Fitting a minibinder to 4-hydroxybenzoate synthetase

The target is a 4-hydroxybenzoate synthetase from Gammaproteobacteria, or possibly one domain of it.

Target sequence: MIKISKENLRSQNDQFELEEHLSILQRILLNSDGTMTNLLEEMLQEDLYAHKIFEDISPSTEDLPMLALTEGQPIWRRMITLQGKHSGLNYLYADSLIAQDNLDKEFADTLLNTGTPIGKIWELFRVETYKSLDEWGEEPAGNLADLFSIDQTDMLLFRTYRVFSQKKPVMQITEKFPKQWFLDGSLIRKQQQASVGAY

Starting sequence of the 75-residue binder: GKFRFYSSDDLEDFLRELFKSYKAYQKENGDFFDLPELENVDEMDLDELMKLFNKLMKKKKFRKFFRKFLQEVFN

The predicted pose of the binder on its target:
């Protein structure tokens, strides 16, 4: 379960001002505890799947205590988008570091070999997880702009959290989505302003 | 849009309205729902409200209700 508190966010003026201006939908997304796919599907009224951008498994060159890994253990990096099955649009980007040795083998095999979003795999295997927020904020889209068909200077909202299963850290996940989306149902309305850039 | 929620107080009000509407929906449809937390939503802080929301989002029936609720609130 993801819990956002002022202590976890380190009360800074910039984050305080950002928090005050987030929409209800954006705040629900940032406070979600791993049901992001289900939440997005209900908000968008469209089924989503995990579209894989990049995946690599290689030995760690150092200890990674945040994932309870030591040098030489495999680090599994996975970058995906949650993409609409009908629209083909990317609604969320996720960059994951996965401690393969800390996962059950069947779970890891399903995650590696299917396009099933990880949240649905947790449900399939009935895995109870705990989530701990590491960081959240906003950043320019930069190189991710093309994924969302936005400008490189447009802002993304992001959060980074660790997932624990059976008291072991199994993943660190960073999720990102455009700040201009989910504003009072903005994805339902964005097409009326798409090419003009004005109200 | 029918109305809008734009602050942290608005998020608490949104969640309380959501949960009260869900409780009324269950009562109207004769569904028994044994979650004592729904009786105490006015006394919950934001962390407690979000915990309840995340718990309920694991249930398919609540997700379908949430979709309808969003359509009524945000059009």
């Amino acid at each position: 379960m993801i819990k956002i508190s002022k202590e976890n966010l380190r009360s800074q003026n910039d984050q305080f001002e950002l928090e005050e201006h987030l929409s209800i939908l954006q705040r629900i997304l940032l406070n979600s505890d791993g049901t992001m796919t289900n939440l997005l599907e209900e908000m968008l009224q469209e089924d989503l799947y995990a579209h894989k951008i990049f995946e690599d498994i290689s030995p760690s060159t150092e200890d990674l205590p945040m994932l309870a890994l030591t040098e030489g253990q495999p680090i599994w990096r996975r970058m995906i988008t949650l993409q609409g099955k009908h629209s083909g649009l990317n609604y969320l980007y996720a960059d994951s570091l996965i401690a393969q040795d800390n996962l059950d083998k069947e779970f890891a095999d399903t995650l590696l070999n299917t396009g099933t979003p990880i949240g649905k795999i947790w449900e399939l295997f009935r895995v109870e997880t705990y989530k701990s927020l590491d960081e959240w904020g906003e950043e320019p889209a930069g190189n991710l702009a093309d994924l969302f068909s936005i400008d490189q200077t447009d802002m993304l909202l992001f959060r980074t959290y660790r997932v624990f299963s059976q008291k072991k850290p199994v993943m660190q996940i960073t999720e990102k989505f455009p700040k201009q989306w989910f504003l009072d149902g903005s994805l339902i309305r964005k097409q009326q302003q798409a090419s003009v850039g004005a109200y | 849009g029918k109305f809008r929620f734009y602050s942290s107080d608005d998020l608490e009000d949104f969640l309380r309205e959501l949960f009260k509407s869900y409780k009324a929906y269950q009562k109207e449809n004769g569904d028994f729902f044994d979650l004592p937390e729904l009786e105490n939503v006015d006394e919950m802080d934001l962390d407690e409200l979000m915990k309840l929301f995340n718990k309920l989002m694991k249930k398919k029936k609540f997700r379908k209700f949430f979709r309808k609720f969003l359509q009524e609130v945000f059009n």

The site is largely helical. The target's Ile24, Leu25, Ile28, Leu39 and Met43 offer nonpolar surface, a polar loop runs from Ser32 to Thr35, and Glu41 and Glu42 form an acidic edge. The binder approaches with helices 1, 3 and 4. All structures and binding effects here are computed predictions, not measurements. Each design is compared with the baseline, the best design up to that point.

For the variant combining P36D, L46E, K58R and Q71N, we would expect stronger binding than for the starting design. In helix 3, Lys58 only grazes the target's Asp33, whereas Arg58 forms a salt bridge with it. Glu46 turns a marginal contact with the target's Arg27 into another salt bridge, though it lies near the like charge of Glu19. Asn71 in helix 4 keeps the hydrogen bond to the target's Gln45, and position 36 in helix 2 stays off the interface. Charge pairing plausibly helps, but no single edit can be credited. All four enter the baseline.

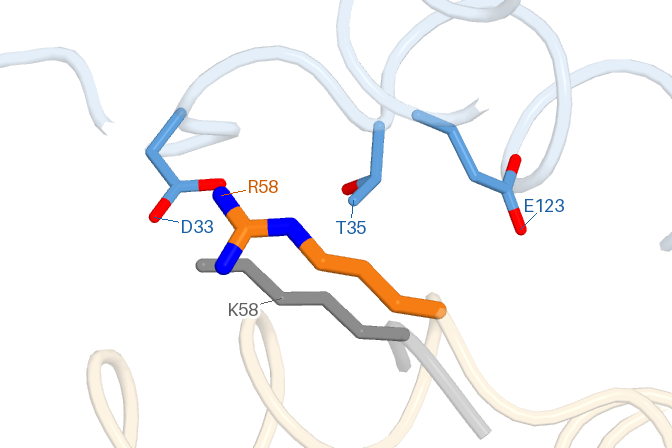
K58R, with the old side chain gray, the new one orange and the target's Asp33, Thr35 and Glu123 blue. Each close-up shows one of several predicted models, with close polar atoms joined by dashes; some don't hold up in repeat predictions, and the text doesn't count them.

With F53Y in place, the modelled binder appears to outbind the baseline. In helix 3, Phe53 lies against the target's Ile28 and Leu39, while Tyr53 keeps only Ile28. Elsewhere, the binder's Asp47 pairs with the target's Lys3, its Asn54 hydrogen-bonds to Thr35, and its Glu46 escapes Glu19, although contacts with the target's Met43 and Gln45 lapse. The benefit may therefore be indirect. Tyr53 is carried forward.

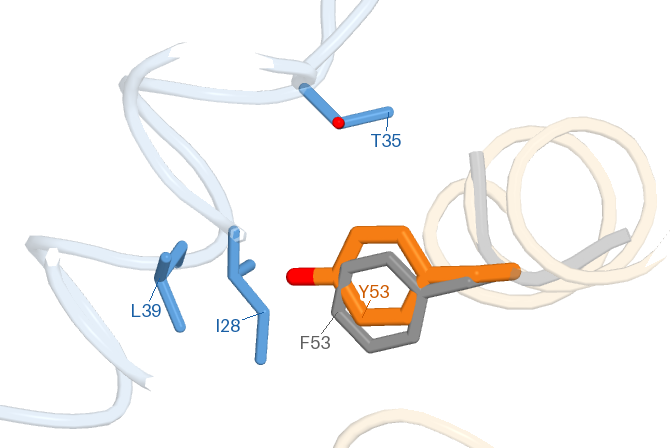
F53Y beside the target's Ile28, Thr35 and Leu39.

The design with D9E, E46D, R58L and N75I is predicted to be a severely impaired binder. It has no reliable pose, so only the old contacts offer clues. The binder's Arg58 hydrogen-bonds to the backbone of the target's Asp33, which a leucine side chain cannot do, and a shorter acid at 46 may not reach the target's Arg27. Positions 9 and 75 are peripheral. The cause is unresolved, and the baseline stands.

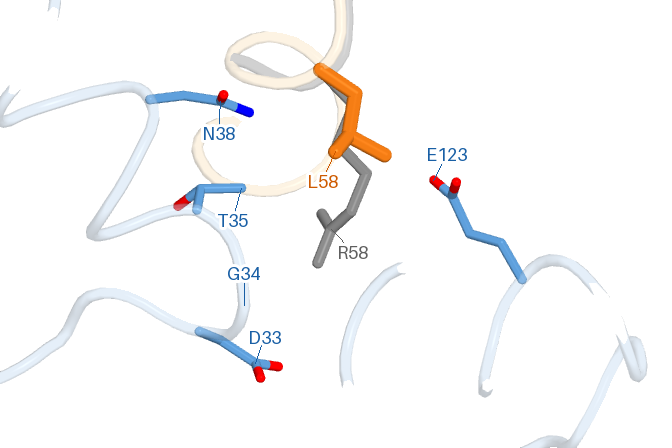
R58L near the target's Asp33, Thr35, Asn38 and Glu123.

The Y53L variant is predicted to bind the target better. Leucine keeps the contact with the target's Ile28, and the pose shifts. The binder's Met50 now also meets Ile28, while its Arg63 and the backbone of its Met57 hydrogen-bond to the target's Asn38. A smaller nonpolar side chain may let the neighbors settle more snugly. Leu53 joins the baseline.

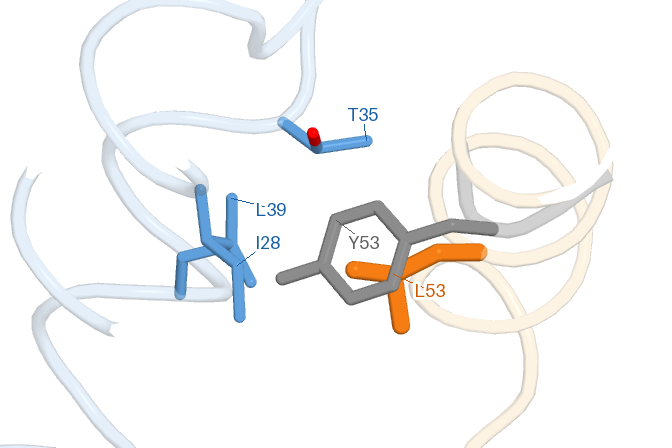
Y53L beside the target's Ile28, Thr35 and Leu39.

For L53H, we would expect weaker binding than the baseline's. Histidine only brushes the target's Ile28 and Leu39, the pose moves, and the binder's Arg63 loses its bonds to Asn38, Glu41 and Glu42. A small polar ring probably suits this nonpolar patch poorly. Since tyrosine outranks phenylalanine here, however, fit seems to matter as well as polarity. Leucine stays.

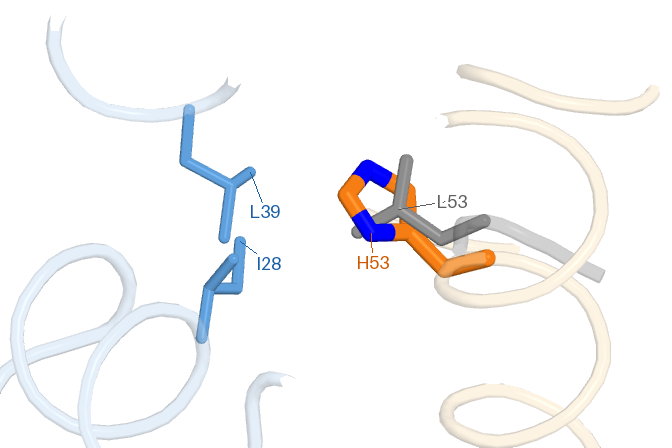
L53H beside the target's Ile28 and Leu39.

With F5I, S7E, D47K and N71Q in place, the binder appears in the prediction to underperform the baseline. The pose shifts, loop positions 5 and 7 lose faint contacts, and Gln71 still bonds to the target's Gln45. The clearest change is in helix 3, where Lys47 gives up the salt bridge that aspartate makes with the target's Lys3. This charge reversal is a likely, though unproven, cause. None of the edits is kept.

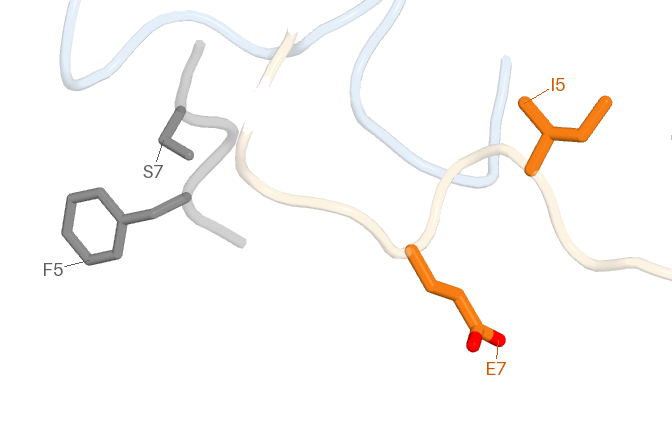
F5I and S7E, with the old binder laid onto the new pose and no target residue close enough to draw.

Combining F3M, F5L, M57F and F66I gives a binder predicted to be greatly impaired, with no dependable pose. Loop positions 3 and 5 offer little contact to lose. In the baseline, however, Met57 in helix 3 rests against the target's Thr35, Asn38 and Leu39, and Phe66 in helix 4 against Leu39 and Glu42. Swapping a flexible chain for a ring, and a ring for a short branched chain, may spoil the fit around Leu39. The set is discarded.

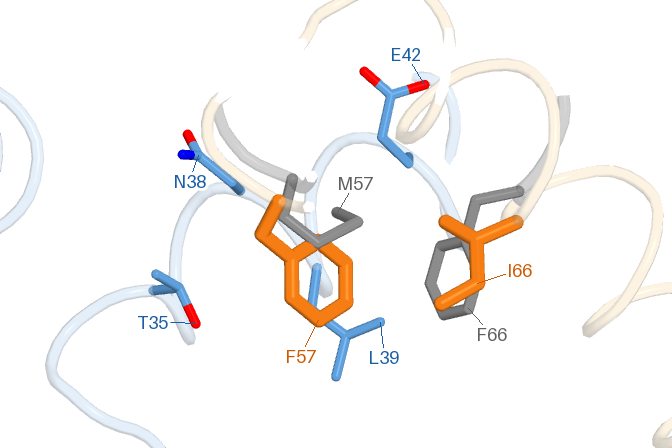
M57F and F66I near the target's Thr35, Asn38, Leu39 and Glu42.

The K2P variant is predicted to bind about as well as the baseline. Neither residue, in the binder's N-terminal loop, holds any contact with the target. The baseline is unchanged.

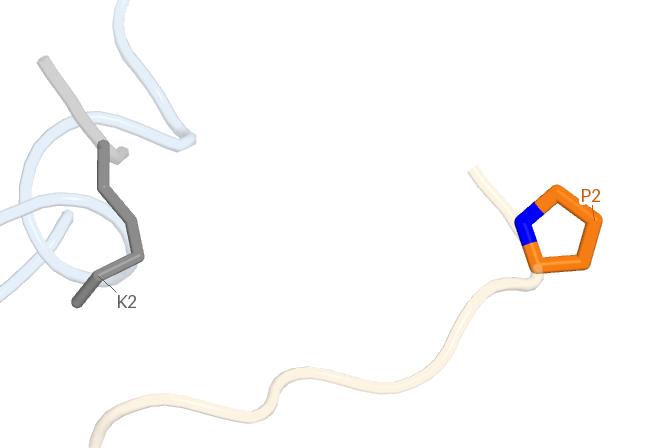
K2P, with the old binder laid onto the new pose and no target residue in range.

For G1S, we would expect binding on par with the baseline's. The binder's first residue stays clear of the target, so the added hydroxyl finds no partner there. Glycine stays.

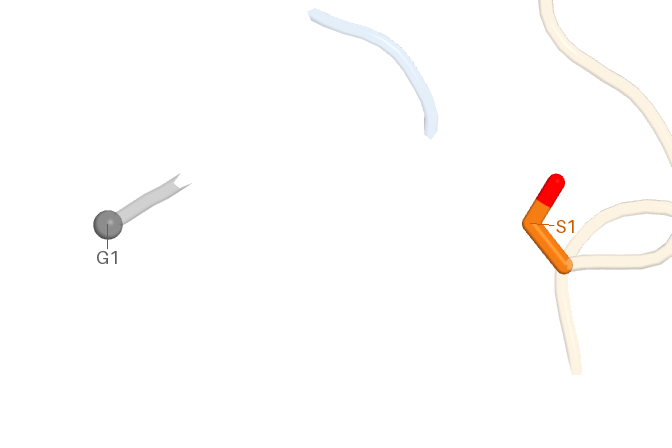
G1S, with the old binder laid onto the new pose and no target residue nearby.

With K2L in place, the modelled binder appears to match the baseline. Leucine, like lysine and proline, makes no lasting target contact here, suggesting a tolerant position. It is not adopted.

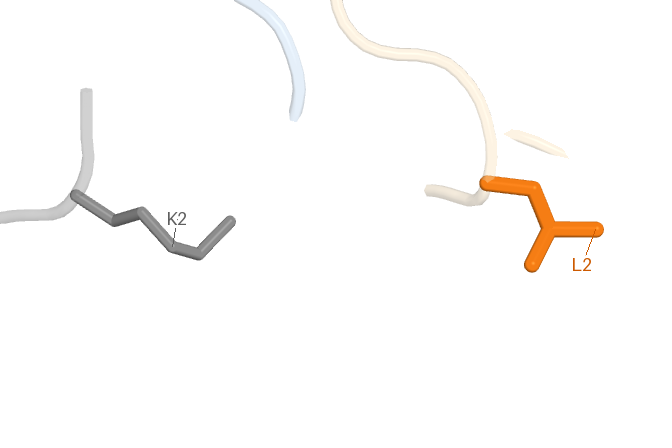
K2L, with the old binder laid onto the new pose and no target residue within reach.

The D31L design is a predicted equivalent of the baseline. This binder loop position is off the interface in both forms. Elsewhere, the backbone of the binder's Ser8 gains a hydrogen bond to the target's Arg27, while its Arg63 loses its bonds to Asn38, Glu41 and Glu42. Those bonds can evidently lapse without a clear net cost. Asp31 remains.

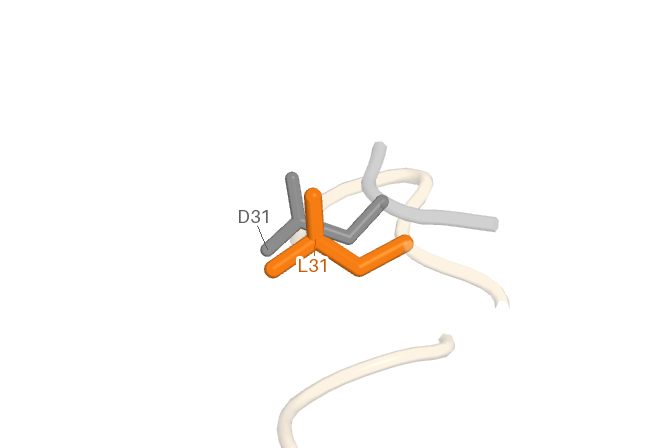
D31L, with no target residue close enough to draw.

The N54Q variant is predicted to bind the target worse. From helix 3, Asn54 lies against the target's Ser32 and Asp33 and hydrogen-bonds to Thr35 and the Asp33 backbone. Glutamine keeps only the Ser32 contact. The binder's Leu53 also leaves Ile28, and its Arg58 loses its bond to the Asp33 backbone. One extra methylene apparently puts the same amide out of register with the loop. Asparagine is retained.

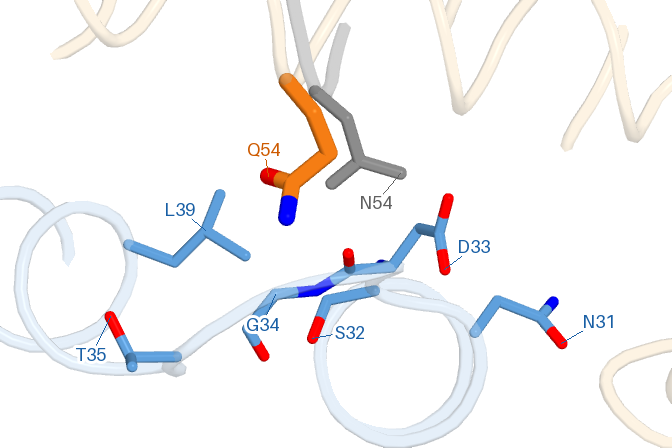
N54Q beside the target's Ser32, Asp33 and Thr35.

For K61V, we would expect binding level with the baseline's. Although position 61 belongs to the binder's helix 4, neither side chain engages the target. Lysine stays.

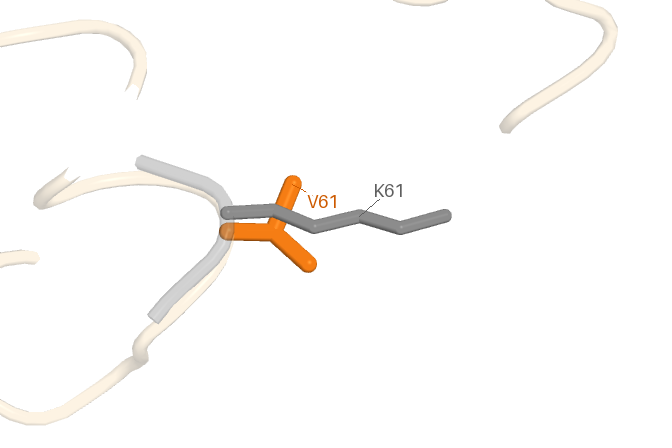
K61V, with no target residue in range.

With R4M, Y6R, L15W and N54P in place, the modelled binder appears to fall far below the baseline. Pro54 touches the target's Thr35 but makes neither of asparagine's hydrogen bonds, and proline tends to disrupt a helix. In the N-terminal loop, Arg6 loses tyrosine's contact with the target's Leu22, and position 4 remains free. Trp15 in helix 1 gains packing against the target's Ile28, but the pose shifts, the binder's Met50 leaves that residue, and Glu46 replaces Asp47 opposite the target's Lys3. N54Q makes position 54 a reasonable suspect, though it is not isolated here. The baseline holds.

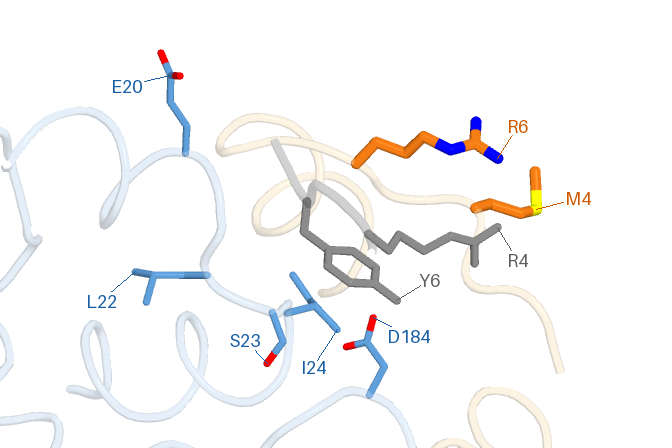
Y6R and R4M near the target's Glu20, Leu22 and Ile24.

K59S yields a binder predicted to be equivalent. The position lies in the loop between helices 3 and 4, where neither residue keeps hold of the target. The edit is not taken up.

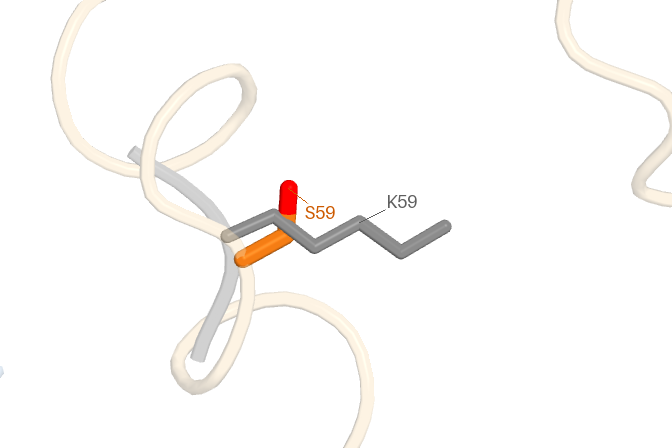
K59S, with no target residue nearby.

The variant with E46H, L53G, R63P and F74L is predicted to bind far worse, and no credible pose emerges. Glycine removes the side chain that meets the target's Ile28. Proline removes the arginine facing Asn38, Glu41 and Glu42, and may distort helix 4. Leu74 offers less surface than phenylalanine to the target's Leu25, while Glu46 has only a marginal contact with the target's Asn31 to lose. The damage cannot be apportioned, and all four edits are dropped.

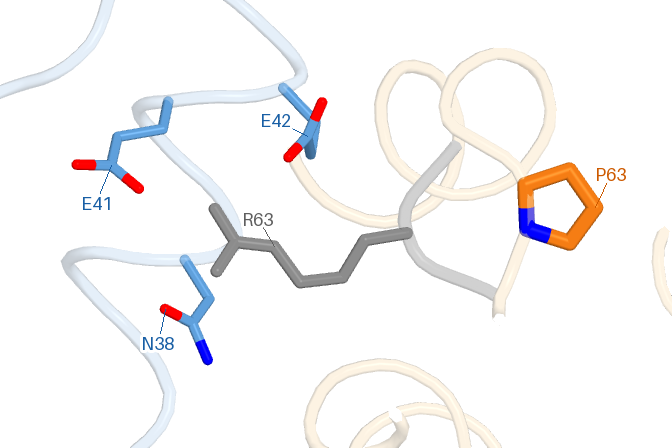
R63P, with the variant laid onto the earlier pose beside the target's Asn38, Glu41 and Glu42.

For D10E, we would expect much the same binding as the baseline's. Both acids, in helix 1, merely skim the target's Ile24, which offers no charge to pair with. Aspartate stays.

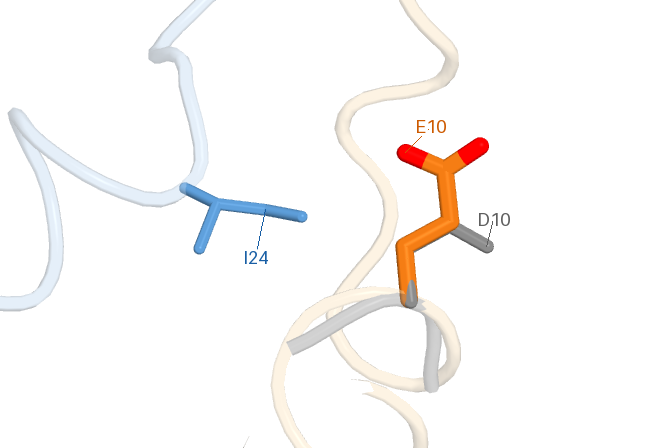
D10E beside the target's Ile24.

The best design overall is thus the one reached with Y53L, which differs from the start by P36D, L46E, F53L, K58R and Q71N. Its predicted binding is far better than the start's, and its interface is modelled with confidence.

Final sequence: GKFRFYSSDDLEDFLRELFKSYKAYQKENGDFFDLDELENVDEMDEDELMKLLNKLMRKKKFRKFFRKFLNEVFN

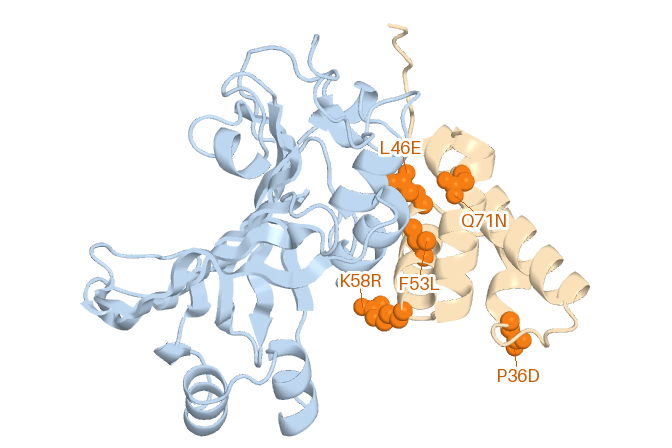
The final complex, with the target pale blue, the binder pale orange and side chains that differ from the start as orange spheres.

The predictions favor a binder that covers the target's nonpolar surface with well-fitted hydrophobic side chains. Leu11, Phe14, Met50 and Leu53 gather around the target's Ile28, Met57 and Phe66 cover its Leu39, and Leu70 and Phe74 meet its Met43 and Leu25. The firmest preferences, each resting on single edits, are leucine over tyrosine, phenylalanine or histidine at binder position 53, and asparagine over glutamine at 54, facing the target's polar loop.

Around this core, the favored design has complementary polar groups, none tested alone: Asp47 for the target's Lys3, Arg58 for its Asp33 backbone, Arg63 and Arg67 for its acidic edge, and Asn71 for its Gln45. The predictions argue for avoiding a longer amide at 54 and, more tentatively, a positive charge at 47, reshaped side chains at 57 and 66, and proline or glycine in the contacting helices. Binder positions 1, 2, 10, 31, 59 and 61 tolerate the edits tried but show no predicted gain.